# Nanobody variants against a putative pterin-4-alpha-carbinolamine dehydratase

The starting design is a 118-residue nanobody (VHH) that sets all three CDR loops against a helix and neighbouring strands of its target, a putative pterin-4-alpha-carbinolamine dehydratase from Gammaproteobacteria. All structures and binding effects here are computed, not measured, and may be mistaken.

Target: MTELAQMKCEACQADAPKVTDAELAELIRMIPDWGVEVRDGIMQLERVYKFKNFKLAMEFTNKLADLAEEEFHHPGILTEWGKVTVTWWSHSIKGLHRNDFIMAAKTDQLLD

Starting design: QVQLQESGGGLVQAGGSLRLSCTTSGFTSSIAFISWFRQAPGEEREFVGRILTEDGSTRYADSVKGRFTISRDNAKNTFYLQMNSLKTEDTAVYYCAALVLALAEEYWGQGTQVTVSS

Here is the predicted structure of the unmutated complex.
């Protein structure tokens, strides 16, 4: 059972190490609906959520924004009619940190 | 000179099986995982499954669970997609992709056509 969604994000200084292959293997299994993408040389977690219309997509977007402010860790959000694309990465290290996996797990819980 | 090369595609009758291969060469950093995707004409690319090289764990799209299996042959740097109980909707170009975490790079093969006839 993953407990990632219950964890608090930690401070991520600019010199914090990015996740390793071993850490990726451990963490990604806890968020199986998320993929890993590379954009502009930056490794990112990504998931697309589907909705019946724009109103529902926007409602999800606003819940995610509130979560991001609460945790003071912020995602990329692209809201379109019927879908929301969410990306997590840590801006300070320009890559993946354990916090990004924590936030991905918390994002999934917004559907509950 | 990093390369991924898919092979094993072809024409197969519905209900049949096919095994695709993804041969990797030229990698100087470890591959974190290999993914399989597919794309039918006029459709968006669809995730099929992935295998993590660290521990061999796999994940599959719901549309292929129980029918498709990903495996690895370490001696040959080759990854396989075993496709069983094929359906006409499995018709697509199949791609393998390698993610190298240390370089933040994603490498793609050129694809291999799978056609499932009724």
């Amino acid at each position: 059972m993953t407990e990632l969604a219950q964890m608090k994000c930690e401070a991520c200084q600019a010199d914090a190490p990015k996740v390793t292959d071993a850490e990726l293997a451990e963490l990604i299994r806890m968020i199986p609906d998320w993929g890993v993408e590379v954009r502009d040389g930056i490794m990112q977690l990504e998931r697309v959520y589907k909705f019946k219309n724009f109103k529902l997509a926007m409602e999800f977007t606003n819940k995610l924004a509130d979560l991001a402010e609460e945790e003071f860790h912020h995602p990329g959000i692209l809201t379109e009619w019927g879908k929301v694309t969410v990306t997590w990465w840590s801006h300070s290290i320009k890559g993946l940190h354990r916090n990004d996996f924590i936030m991905a797990a918390k994002t999934d819980q917004l559907l509950d | 000179q990093v390369q991924l090369q898919e092979s094993g595609g072809g024409l197969v009758q519905a209900g049949g099986s096919l095994r695709l291969s993804c041969t990797t060469s030229g990698f100087t950093s470890s591959i974190a995982f290999i993914s399989w995707f597919r794309q039918a004409p006029g459709e968006e690319r669809e995730f099929v499954g992935r295998i993590l090289t660290e521990d061999g764990s796999t994940r599959y799209a719901d549309s292929v669970k129980g029918r498709f299996t990903i495996s690895r042959d370490n001696a040959k740097n080759t990854f396989y997609l075993q496709m069983n109980s094929l359906k006409t909707e499995d018709t697509a170009v199949y791609y393998c992709a390698a993610l190298v975490l240390a370089l933040a790079e994603e490498y793609w093969g050129q694809g291999t056509q799978v056609t499932v006839s009724s």

Numbering runs sequentially along each chain and follows no antibody scheme. CDR1 meets target Asp21, Leu24 and Val36. CDR2 follows the target's helix from Ala22 to Arg29 and reaches the loop at Pro32 to Trp34. CDR3 covers a largely hydrophobic patch around target Leu24, Val36 and Met43. Each step edits the reference, the best design so far, and is compared with it.

1. S57Y replaces Ser57 in CDR2, which only grazes target Arg29. The predicted consequence for complex formation is a gain. Tyr57 rests against Arg29, probably because an aromatic ring suits arginine's flat, positively charged end. The edit is carried forward.

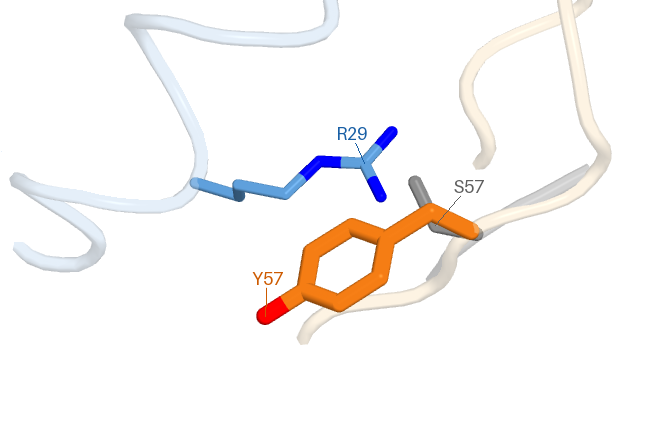
S57Y beside target Arg29, with the old side chain gray, the new one orange and the target blue. Throughout, dashed lines are the polar contacts of just the one model drawn; only those that persist from model to model count as bonds in the text.

2. Y57E puts an acid in place of the ring lying against target Arg29. We'd expect this variant to bind more weakly than the reference. Glu57 still touches Arg29, but binder Arg50 loses its hydrogen bond to the target's Trp34 backbone. Opposite charge appears to be no substitute for the ring, and Tyr57 stays.

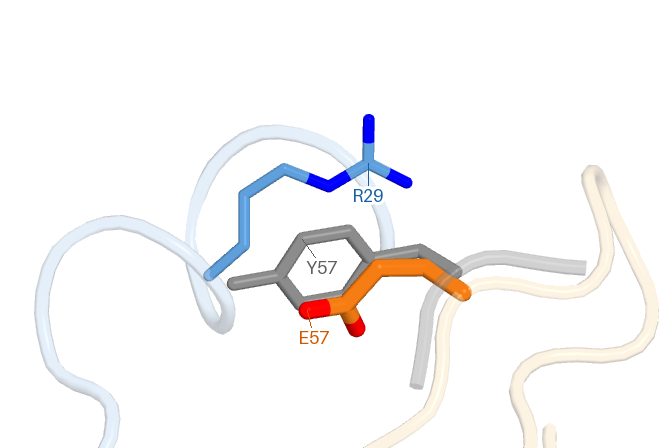
Y57E beside target Arg29.

3. V100F enlarges Val100 in CDR3, which just brushes target Met43. Predicted binding is severely impaired. The variant cannot be placed reliably on the target, so there are no contacts to interpret. The ring may be too bulky for this loop's conformation. Val100 stays.

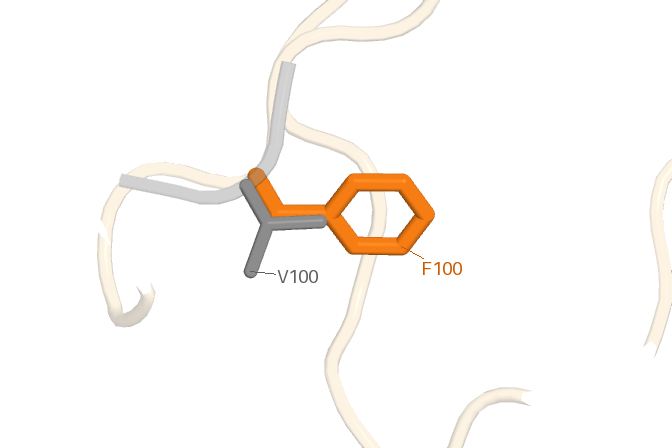
V100F, with no target residue near enough to draw.

4. S30K replaces Ser30 in CDR1, which hydrogen-bonds to target Asp21. Affinity is predicted to increase. Lys30 lies against Asp21, and its positive charge plausibly suits that acid better than a hydroxyl does. The edit joins the reference.

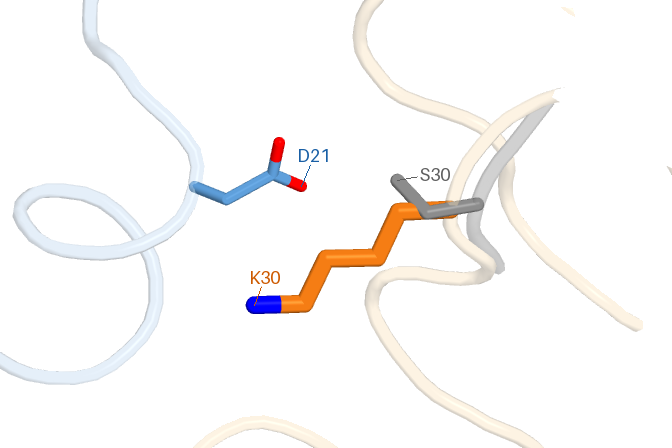
S30K beside target Asp21.

5. E106Q neutralizes Glu106 in CDR3, which sits near the similarly charged target Glu37. The variant is modelled to associate about as readily as the reference. Gln106 makes only glancing contact with target Val36, Glu37 and Val38, suggesting that removing the repulsion is not enough. Glu106 stays.

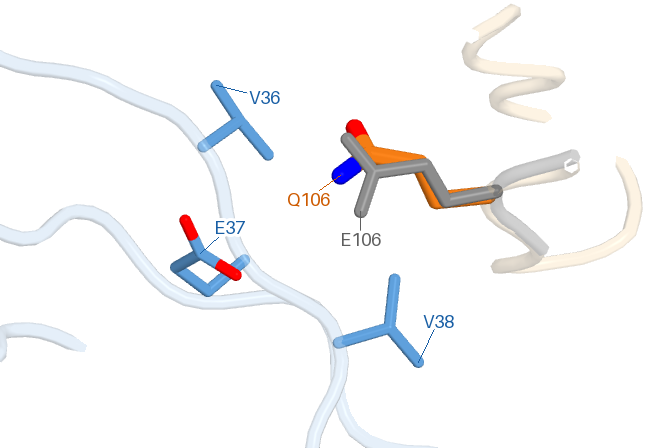
E106Q with target Val36, Glu37 and Val38.

6. L52Q puts an amide in place of Leu52 in CDR2, which leans on target Ala25 and Ile28. The computed effect on complex formation is negligible. Gln52 keeps touching Ala25 and hydrogen-bonds to its backbone, while binder Phe33 takes over the Ile28 contact and binder Leu101 loses target Val19. These changes may cancel out. Leu52 stays.

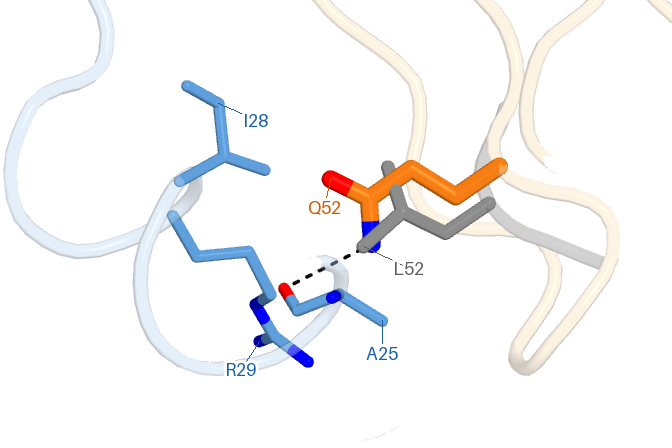
L52Q with target Ala25, Ile28 and Arg29.

7. Y57W exchanges the tyrosine against target Arg29 for a larger aromatic. We'd expect binding on par with the reference's. Trp57 also lies against Arg29, so either ring seems to serve, and the tyrosine hydroxyl looks dispensable. The reference keeps Tyr57.

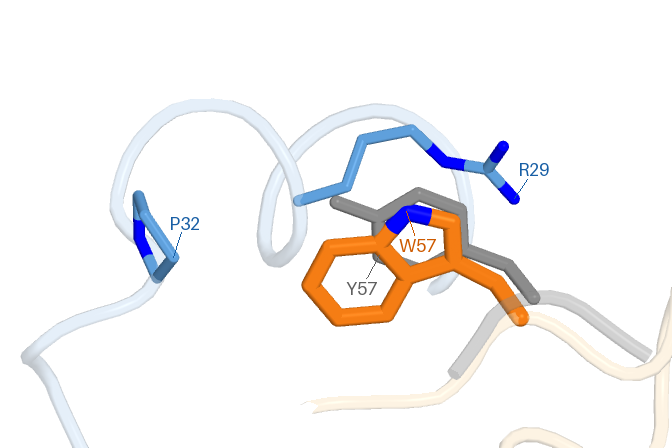
Y57W with target Arg29 and Pro32.

8. Y57N/L99R/E105D changes three binder residues. Tyr57 contacts target Arg29, while in CDR3 Leu99 covers target Val36 and Met43, and Glu105 skims Val38 and Met43. Binding is predicted to be greatly impaired, and no dependable model of the complex emerges. Losing the ring or placing a charge on a hydrophobic patch could each be costly, but the edits' effects cannot be separated. None is kept.

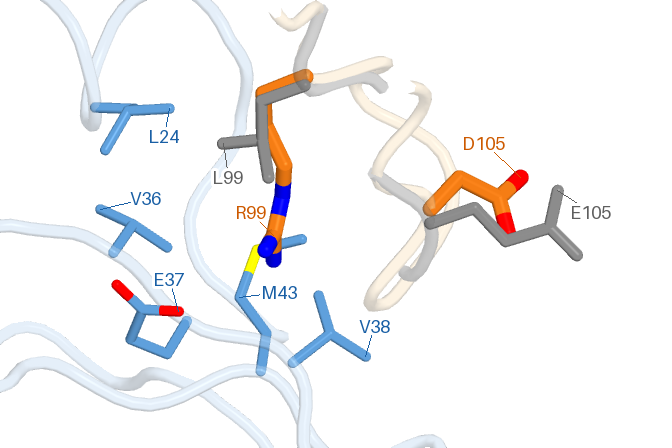
L99R and E105D laid onto the reference's pose, with target Leu24, Val36, Glu37, Val38 and Met43.

9. L101M replaces Leu101 in CDR3, which nestles among target Val19, Thr20, Asp21, Leu24 and Met43. Affinity is expected to decrease. Met101 reaches the same residues, while binder Leu99 loses target Met43. The contacts give no clear explanation, though a flexible, unbranched side chain may cost more to hold in place. Leu101 stays.

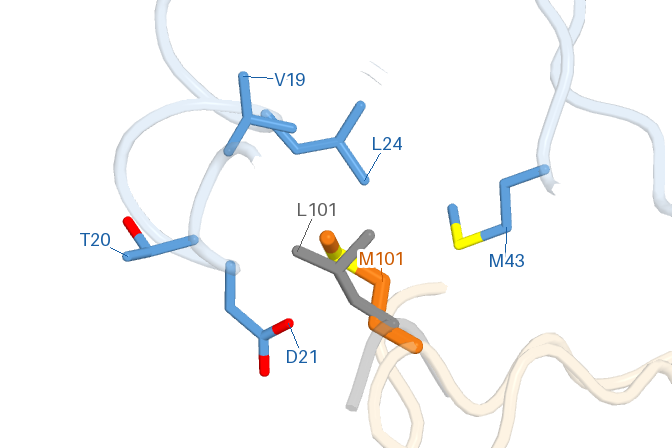
L101M with target Val19, Thr20, Asp21, Leu24 and Met43.

10. F33I shrinks Phe33 in CDR1, which sits on target Leu24 and Val36. The variant is predicted to associate more readily than the reference. Ile33 keeps only Leu24, and binder Arg50 gains a hydrogen bond to the target's Pro32 backbone. The smaller side chain may let CDR2 settle better against that loop. The edit is carried forward.

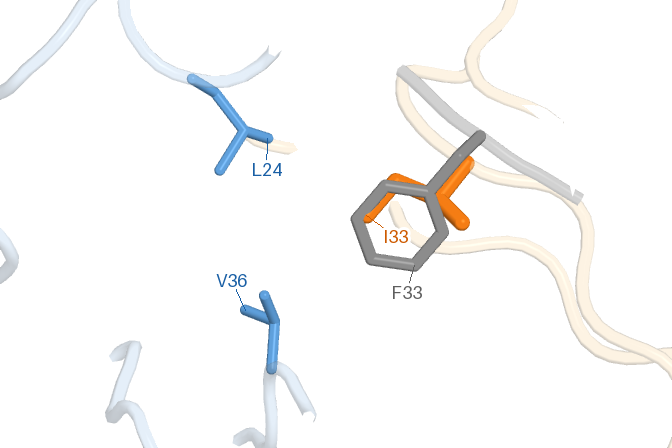
F33I with target Leu24 and Val36.

11. K30R replaces binder Lys30, which in the current reference both touches target Asp21 and forms a salt bridge with it. The prediction for complex formation is essentially no difference. Arg30 keeps the salt bridge, and binder Ile33 picks up target Val36. Positive charge seems to matter more than shape here. Lys30 stays.

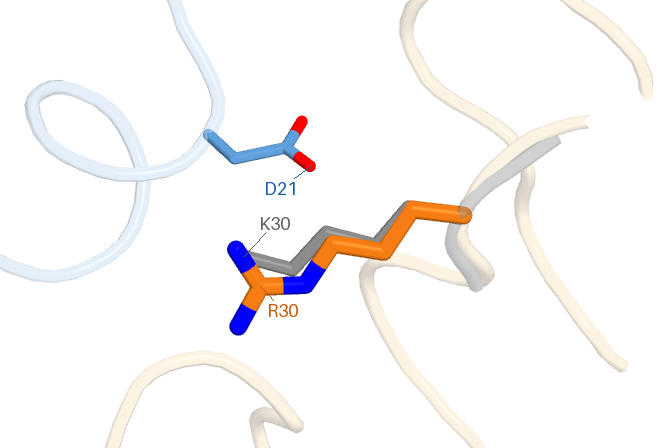
K30R beside target Asp21.

12. L101V shortens binder Leu101, now in contact with target Thr20, Asp21, Leu24 and Met43. We'd expect binding about as strong as the reference's. Val101 retains Asp21 and Met43, and binder Ala104 takes over Leu99's contact with Met43. A smaller branched side chain apparently suffices, but the reference is unchanged.

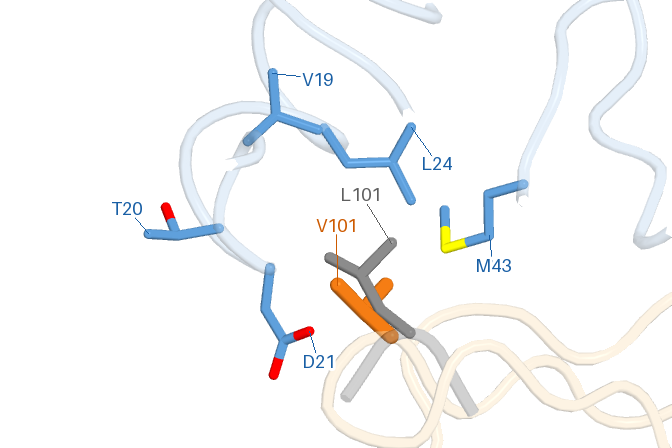
L101V with target Val19, Thr20, Asp21, Leu24 and Met43.

13. Y57D swaps the ring against target Arg29 for a short acid. Modelled binding is heavily impaired. Asp57 still meets Arg29, but binder Arg50 loses its hydrogen bonds to the target's Pro32 and Trp34 backbone. Binder Glu54 approaches the like charge of target Asp21, and binder Ile33 gains target Val36. Without the ring, CDR2 seems to sit less favorably. Tyr57 stays.

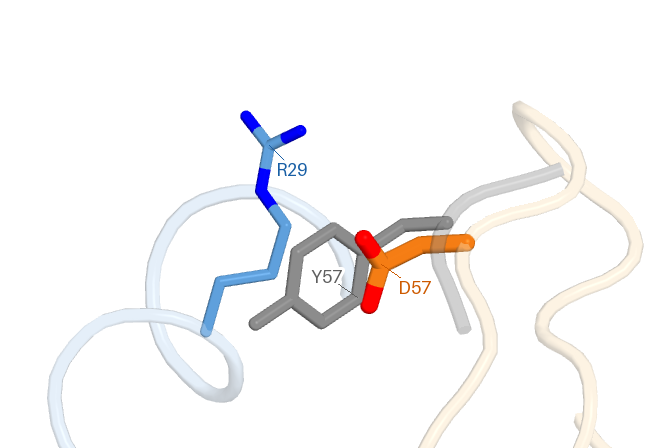
Y57D beside target Arg29.

14. Y57G removes the side chain that lies against target Arg29. Affinity is predicted to fall sharply. Gly57 has no lasting target contact, binder Arg50 loses the same backbone bonds, and binder Arg59 loses its salt bridge to target Asp33. New contacts from binder Ile33, Glu54 and Leu99 to target Val36, Asp21 and Val38, respectively, apparently cannot offset a looser CDR2. The edit is dropped.

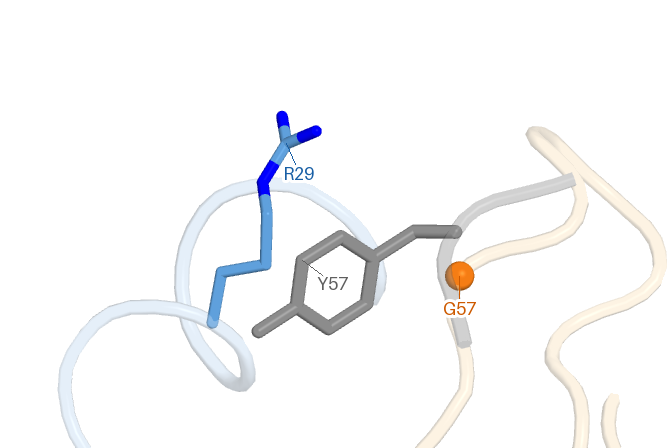
Y57G beside target Arg29.

15. Y57L replaces the aromatic partner of target Arg29 with an aliphatic one. The variant is expected to associate far less readily than the reference. Leu57 touches Arg29, and binder Ile33 and Arg59 add contact with target Val36 and Asp33, but binder Arg50 loses its bond to target Pro32. Hydrophobicity alone seems unable to replace a flat ring. Tyr57 stays.

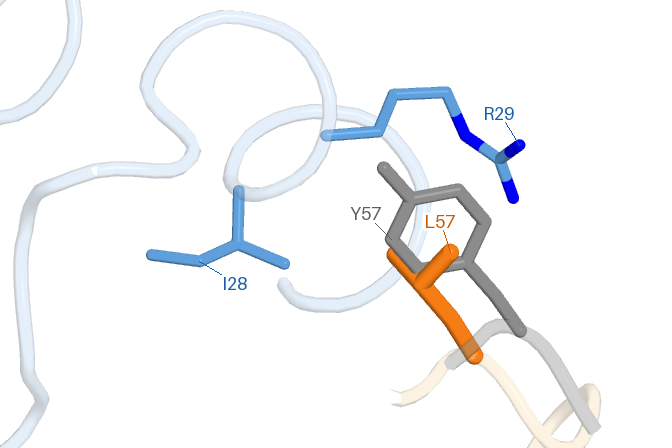
Y57L with target Ile28 and Arg29.

16. A32G/L101V/E106K alters CDR1 and CDR3. Binder Ala32 lightly touches target Asp21 and Leu24, Leu101 contacts target Thr20, Asp21, Leu24 and Met43, and Glu106 lies near target Glu37. The predicted result for complex formation is a gain. Gly32 only grazes Asp21, Val101 holds Asp21 and Met43, and binder Ala104 also reaches Met43. Lys106 forms a salt bridge with Glu37, hydrogen-bonds to the target's Val36 backbone and rests on its Val38. The charge reversal is a plausible contributor, since L101V alone is neutral, but neither E106K nor A32G is tested separately. All three edits are kept.

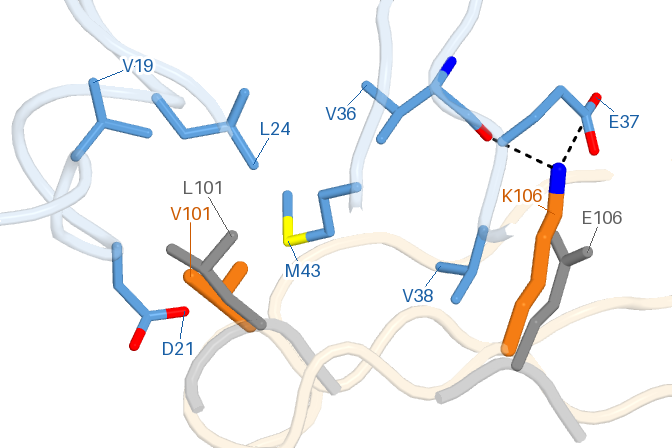
L101V and E106K with target Val19, Asp21, Leu24, Val36, Glu37, Val38 and Met43.

The best design overall is S30K/A32G/F33I/S57Y/L101V/E106K. It is predicted to bind far better than the start, and its interface is modelled with confidence.

Final design: QVQLQESGGGLVQAGGSLRLSCTTSGFTSKIGIISWFRQAPGEEREFVGRILTEDGYTRYADSVKGRFTISRDNAKNTFYLQMNSLKTEDTAVYYCAALVVALAEKYWGQGTQVTVSS

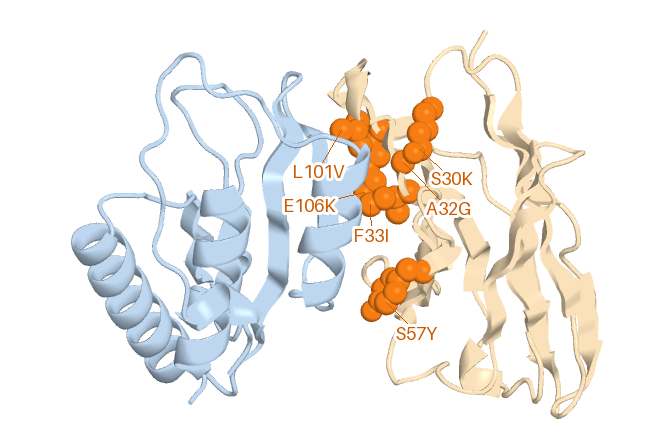
The final complex, with the target pale blue, the binder pale orange and side chains that differ from the start as orange spheres.

Against this target, the predictions favor an aromatic ring, tyrosine or tryptophan, at binder position 57 against target Arg29. They also favor lysine or arginine at 30 facing target Asp21 and, with less direct support, lysine at 106 facing target Glu37. Branched aliphatic side chains suit the hydrophobic patch: isoleucine at 33, leucine at 99, and leucine or valine at 101.

The favored design also keeps binder Arg50 bonded to the target's Pro32 and Trp34 backbone, and binder Leu52 and Glu54 against the helix. Salt bridges join binder Asp55, Arg59 and framework Glu44 to target Arg29, Asp33 and Lys83, respectively. The predictions argue against an acid, glycine or leucine at 57, phenylalanine at 100, methionine at 101, and the Y57N/L99R/E105D combination.